# Designing a minibinder against YbeY

A histidine, one of several clustered on the target, lies against a tyrosine of the starting binder. The target is endoribonuclease YbeY from the Parcubacteria group, and the binder is an 85-residue miniprotein. All structures and binding effects here are computed; none is measured.

Target sequence: MIELEINNQTIFRVSTKKIISLLSLAQKQIKQKGQKNISLAFVSPIQIKKLNKIYRKKDEVTDVLSFEDDGASPELGEIIICVIRAQKQAREFKHSLEKEVLRLALHGYLHLSGYDHVKENEAVEMEALEEKLMHKFYAKN

Starting binder: QEVVDENNTRVRESGGEAENPKLRMLLAIINADDLEDPTIREMIDRLAGRKVYPYSGSPSKDEEDKERNKRAYERRQRRLERRQQ

Predicted starting complex, target first:
């Protein structure tokens, strides 16, 4: 089971129901056992740039940052999404803002669940899983 | 507010203070006027050392990320092109 906390620092509205449905579908697909707690925040470009500089030493805007939890289960961590950057990417890849936000939330969840993309083969595998889950989600919804 | 969907899964929206202490600290940091404030510095330090994952597919000016992100971006573009054919 996924327990999700959402904090929205922006004026954009994103469906919380769809986010939890997608993450629940992903949890089932990867056969992750037990309850997992995830915190999600929607933030501005200035806000995420600040975090990126502090924790990754990169003074630039990014679309998502996922902070791995260092405590005991069931906490997975925190996913921070820049909605304005997601909007730009949605236009570039020719789909809705909602779809891009869902994709970024899924990406963060997979990272916090142990997937990585440092190596090329890991990146391709993770991306294929993301594409499969997004396709399955939108075919169902 | 809490919502339980048909998959026995919970979502909580917070319009104010976050319930997760680590999220609460992250939000305090991003909204701080002065990152050198001792209270804010303590929060920054308490959250340090955790692995932090970016999205690999976004363009980046950072040399460490640049080539990896370019390849991921190109893979995403190729997938888009295949869907449009």

Each step makes replacements in the binder and is compared with the running best, initially the starting design.

## The outer contacts and the Lys58–Glu60 target loop

Step 1. Is binding increased, decreased or unchanged by p.Gly16Ala + p.Arg83Tyr?

Prediction: Unchanged. Binder Ala16 loses glycine's backbone hydrogen bond to target Asn7, and Tyr83 only grazes target Glu131, arginine's salt-bridge partner. Both contacts appear dispensable, and the starting design stays.

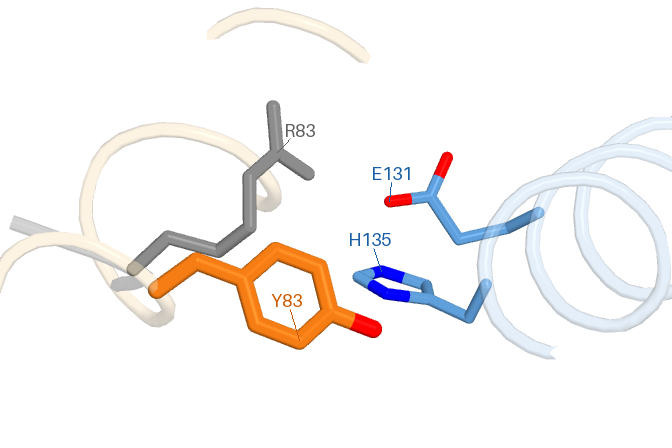
Binder p.Arg83Tyr near target Glu131 and His135, with the old side chain gray, the new one orange and target residues blue. These views use one predicted model apiece and draw its polar contacts as dashes; only those that persist from model to model count as bonds in the text.

Step 2. Might p.Ala32Val + p.Lys61Gln be expected to bind more poorly?

Prediction: No; binding should be similar. These binder loop positions keep their hydrogen bonds to target Lys50 and Glu60, respectively. Both use the binder's backbone, which may explain the tolerance.

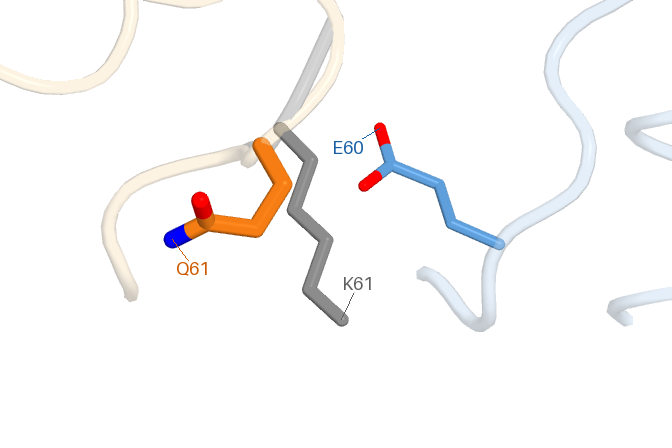
Binder p.Lys61Gln beside target Glu60.

Step 3. How does p.Lys61Asp + p.Glu64Asp change affinity?

Prediction: It probably stays the same. Binder Asp61 keeps the backbone bond to target Glu60, despite their like charges. The shorter Asp64 loses the salt bridge to target Lys58, at little apparent cost.

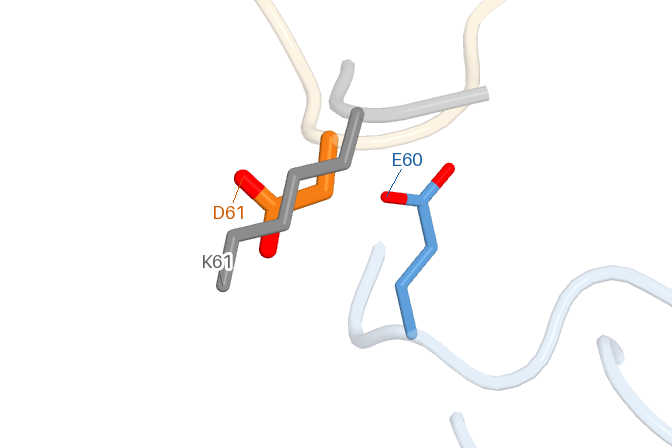
Binder p.Lys61Asp beside target Glu60.

Step 4. If we swap in p.Leu26Ala + p.Asp65Glu, does the binder hold on differently?

Prediction: Not really. In the binder's first helix, Ala26 gives up most of leucine's packing against target Leu51, Phe67 and Glu78. Glu65 keeps the salt bridges to target Arg56 and Lys58 and no longer crowds Glu60's negative charge, so loss and gain may cancel.

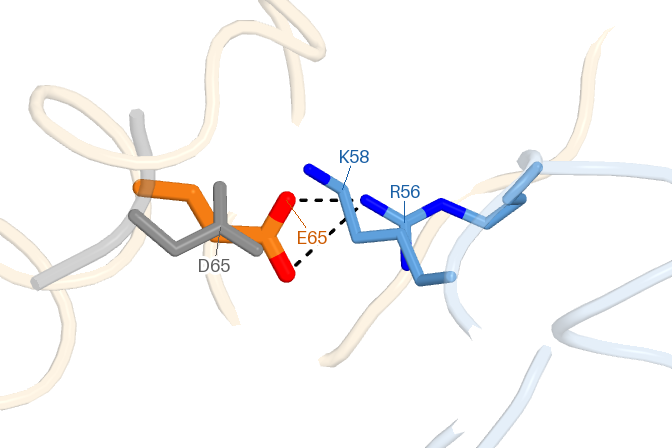
Binder p.Asp65Glu with target Arg56 and Lys58.

## The central strand and neighboring loops

Step 5. Does p.Leu26Tyr + p.Tyr53Lys weaken or strengthen the grip?

Prediction: Neither. Binder Tyr26 retains leucine's contacts and also reaches target Tyr55. On the binder's central strand, Lys53 keeps the backbone pairing with target Ser66 and the packing on His111, exchanging some other packing for a salt bridge to target Asp116.

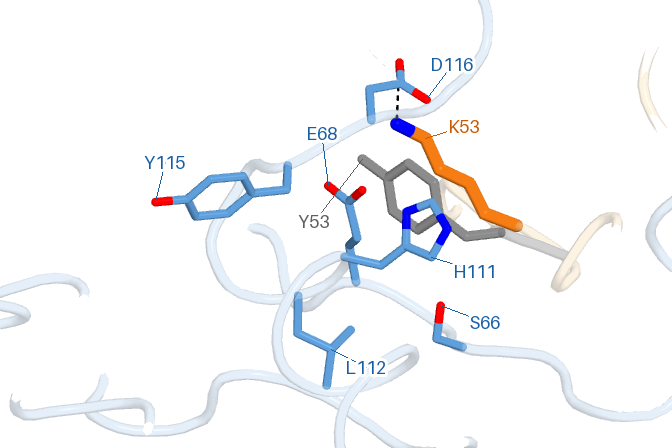
Binder p.Tyr53Lys near target Ser66, His111 and Asp116.

Step 6. Should p.Asp62Ser + p.Gln77Arg bind worse than the running best?

Prediction: No, about the same. Binder Ser62 turns a salt bridge with target Lys58 into a hydrogen bond. In the third helix, Arg77 rests against target Phe93, which glutamine only brushed. The starting design remains the running best.

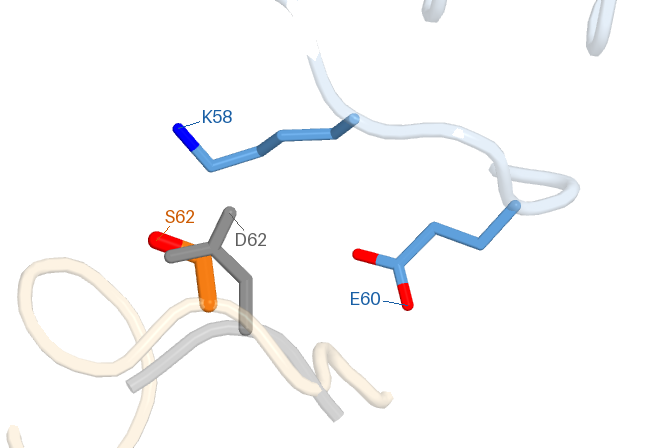
Binder p.Asp62Ser near target Lys58 and Glu60.

Step 7. Is binding increased, decreased or unchanged by p.Ser58Tyr + p.Gln77Lys?

Prediction: Increased. Binder Tyr58 trades serine's hydrogen bond to target Gln89 for packing against target Arg85 and Gln89, whose long side chains can support a ring. Lys77 meets target Phe93. Arginine made that contact in step 6 without a net gain, which hints at the tyrosine, though neither replacement is tested alone. Both enter the running best.

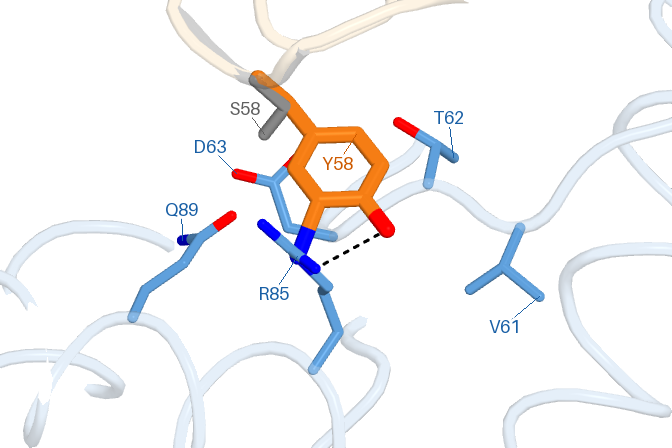
Binder p.Ser58Tyr near target Asp63, Arg85 and Gln89.

Step 8. Might p.Arg10Tyr + p.Tyr53Phe be expected to bind more poorly?

Prediction: No; binding should be similar. Binder Tyr10 loses the backbone pairing with target Ile2 and Leu4, at the end of the binder's first strand. Phe53 slips away from target Glu68 but keeps Ser66 and His111, suggesting the hydroxyl is optional.

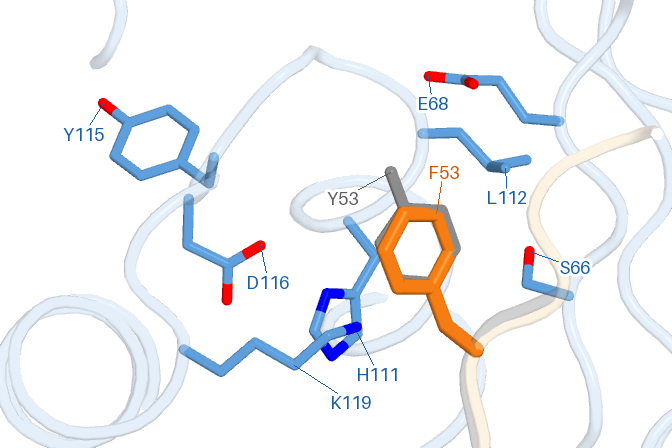
Binder p.Tyr53Phe near target Ser66, Glu68 and His111.

Step 9. How does p.Glu19Asp + p.Ser56Ala change affinity?

Prediction: Probably very little. Binder Asp19 preserves a backbone bond to target Glu5 but brings like charges together. Ala56 settles against target His117, which serine hardly reached.

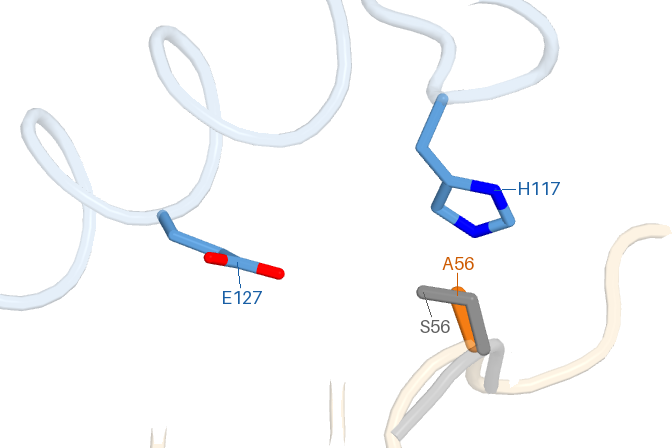
Binder p.Ser56Ala near target His117 and Glu127.

Step 10. If we swap in p.Ser14His + p.Asp62Tyr, does the binder hold on differently?

Prediction: No, much as before. Binder His14 loses backbone bonds to target Ile6, Asn7 and Asn8. Tyr62 gives up the salt bridge to target Lys58 but lies against it and Glu60, and bonds to the backbone of target Asp59, perhaps compensating.

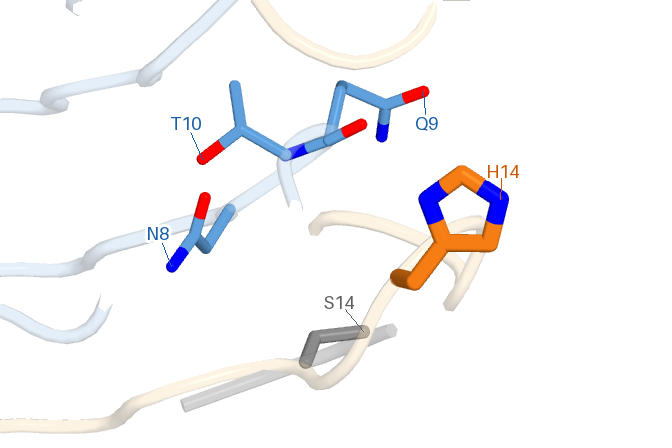
Binder p.Ser14His near target Asn8, Gln9 and Thr10, with the old binder laid onto the new pose.

Step 11. Does p.Ser56Gly + p.Arg83Glu weaken or strengthen the grip?

Prediction: Neither. Binder position 56 has only glancing contact as either residue. Glu83 abandons the salt bridge to target Glu131, which again seems expendable. The step 7 design stays.

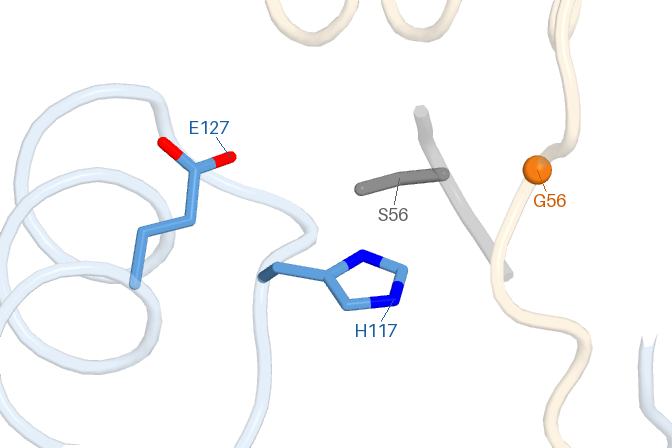
Binder p.Ser56Gly near target His117 and Glu127.

## The target's edge strand and the region around its Asp63

Step 12. Should p.Glu13Tyr + p.Gly57Leu bind worse than the running best?

Prediction: No, it should bind better. Binder Glu13 lay against target Thr16; tyrosine also covers Ile6 and Asn8 and hydrogen-bonds to Asn8. Binder Gly57 had no steady contact, whereas leucine packs against target Gln89 and Phe93 and makes a backbone bond to Asp63. Neighboring binder Ser56 now bonds to target Asp63 and Arg85, while Lys77 leaves Phe93. Either replacement could help by burying more surface, and both enter the running best.

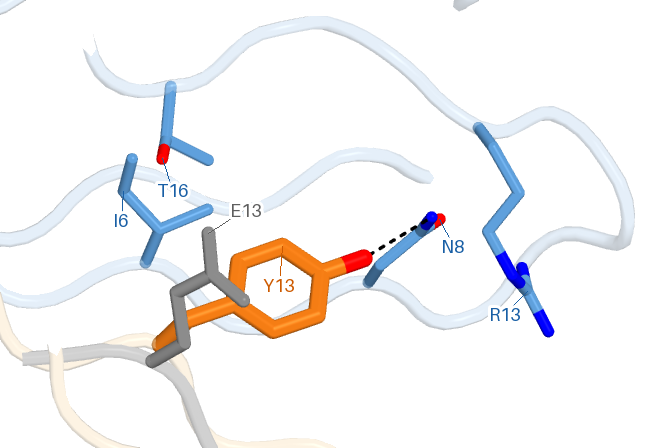
Binder p.Glu13Tyr among target Ile6, Asn8, Arg13 and Thr16.

Step 13. Is binding increased, decreased or unchanged by p.Lys22Met + p.Ser56Gly?

Prediction: Greatly decreased. Uncharged binder Met22 loses the salt bridges to target Asp69 and Asp70. Gly56 keeps only a backbone bond to target Asp63, and binder Tyr55 loses its bonds to target Thr62 and Asp63. Glycine was tolerated in step 11, but serine had little contact then, so either replacement may be responsible. The pair is dropped.

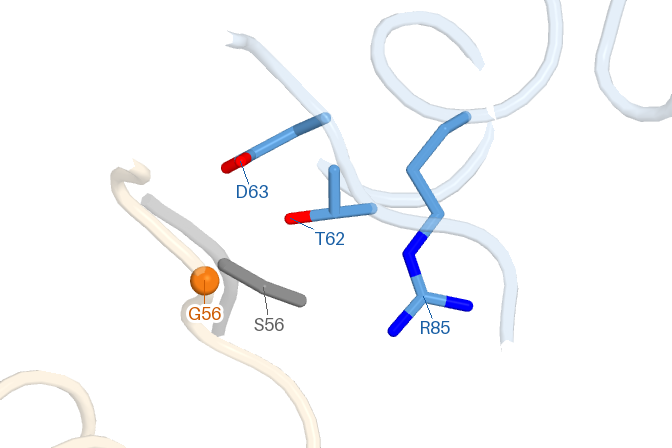
Binder p.Ser56Gly near target Thr62, Asp63 and Arg85.

## The binder's third helix and central strand

Step 14. Might p.Tyr73Gly + p.Arg83Glu be expected to bind more poorly?

Prediction: Yes, poorer binding is expected. Binder Gly73 loses a hydrogen bond to target Glu92 and the ring's packing against Glu92 and Phe93; glycine may also loosen the helix. Glu83 loses the bridge to target Glu131, but was tolerated earlier, making position 73 the likelier cause.

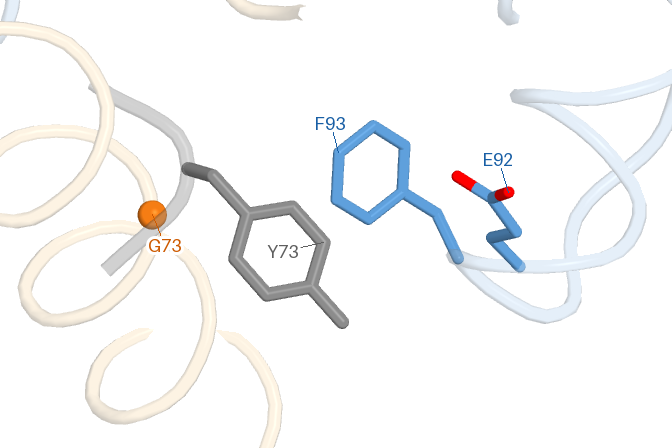
Binder p.Tyr73Gly beside target Glu92 and Phe93.

Step 15. How does p.Met43Glu + p.Arg68Gly change affinity?

Prediction: It probably lowers it. Binder position 43 only skims target Tyr55 either way, and Gly68 removes a positive charge near target Arg56. The contacts do not explain the drop; destabilized binder helices are one possibility.

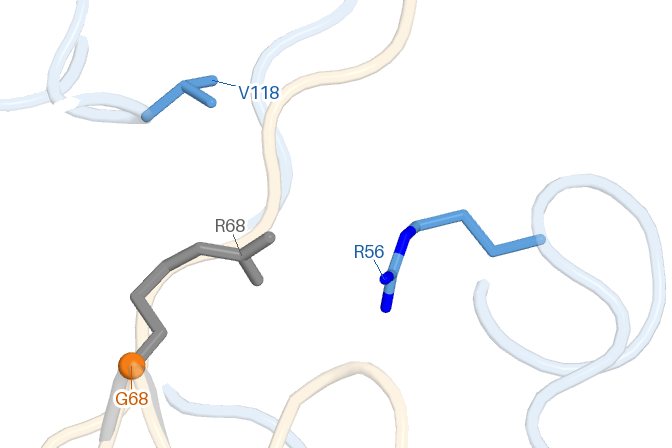
Binder p.Arg68Gly near target Arg56 and Val118.

Step 16. If we swap in p.Arg10Gln + p.Tyr53Leu, does the binder hold on differently?

Prediction: Yes, it loses some hold. Binder Gln10 stays paired with target Leu4 and shifts its packing from Glu3 to Met1 and Ile20. Leu53 keeps target Ser66's backbone and His111 but loses Glu68. Lysine and phenylalanine lost Glu68 without a net penalty, so leucine's shorter reach may matter more, though position 10 could contribute.

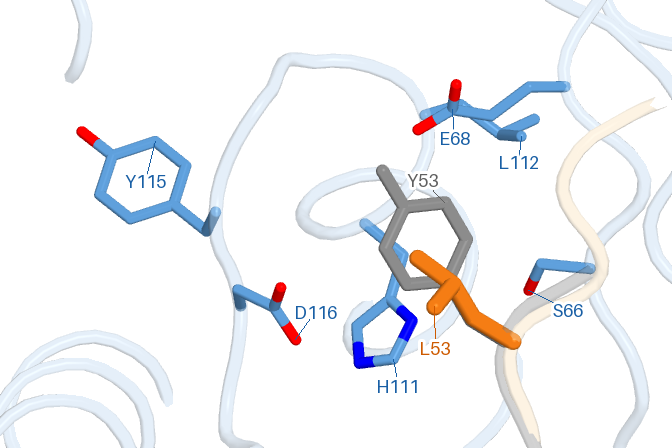
Binder p.Tyr53Leu near target Ser66, Glu68 and His111.

Step 17. Does p.Ser56His + p.Arg71Asn weaken or strengthen the grip?

Prediction: It weakens it. Binder His56 loses serine's bonds to target Asp63 and Arg85, and both its neighbors lose backbone bonds to Asp63, as though the ring cannot fit there. Asn71 also forfeits a salt bridge to target Glu120, so the cause is uncertain.

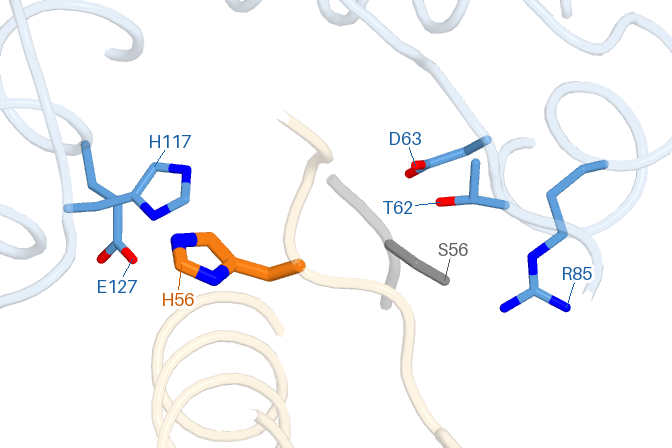
Binder p.Ser56His near target Asp63, Arg85, His117 and Glu127.

Step 18. Should p.Tyr53Trp + p.Arg68Leu bind worse than the running best?

Prediction: No, about the same. Binder Trp53 keeps the strand pairing, the Glu68 hydrogen bond and the His111 packing on the target, and extends to Asp116. Leu68 exchanges a like-charge approach to target Arg56 for contact with Val118. The running best stays.

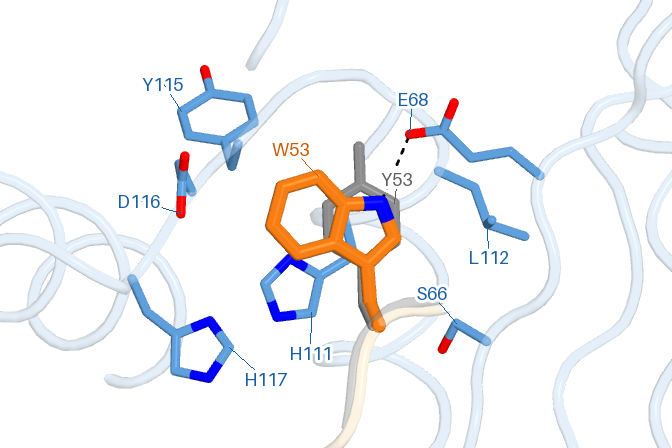
Binder p.Tyr53Trp near target Ser66, Glu68, His111 and Asp116.

## The whole interface

The best design comes from step 12 and carries p.Glu13Tyr + p.Gly57Leu + p.Ser58Tyr + p.Gln77Lys. It is predicted to bind far better than the start, with a confidently modelled interface.

Final binder: QEVVDENNTRVRYSGGEAENPKLRMLLAIINADDLEDPTIREMIDRLAGRKVYPYSLYPSKDEEDKERNKRAYERRKRRLERRQQ

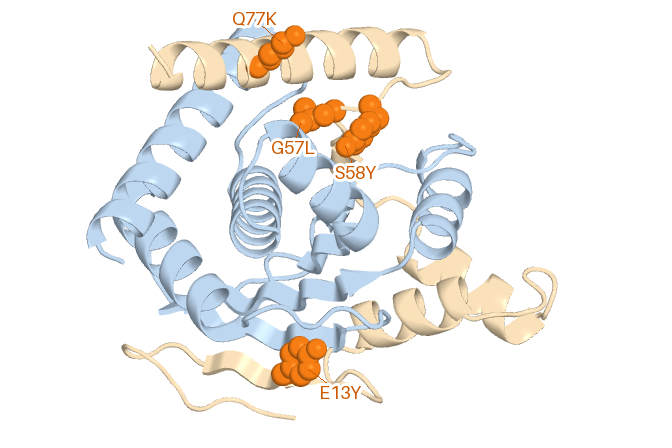
The final complex, with the target pale blue, the binder pale orange and side chains that differ from the start as orange spheres.

The predictions favor a binder that pairs backbones with the target's strands at Leu4–Ile6 and Asp63–Glu68, then covers the adjoining surfaces. On the binder, that means tyrosine at 13 over target Ile6 and Asn8, and leucine at 57 and tyrosines at 58 and 73 along the target helix from Arg85 to Phe93. With that loop in place, they favor a small hydrogen-bonding serine at binder 56, along with a positive charge at 22 facing target Asp69 and Asp70. Binder 53 accepts an aromatic ring or a long lysine against target His111, while 61, 62 and 83 tolerate varied side chains.

Because replacements come in pairs, these assignments remain inferences. The predictions argue against glycine at binder helix positions 68 and 73, leucine at 53, and glycine or histidine at 56 once that loop engages target Asp63.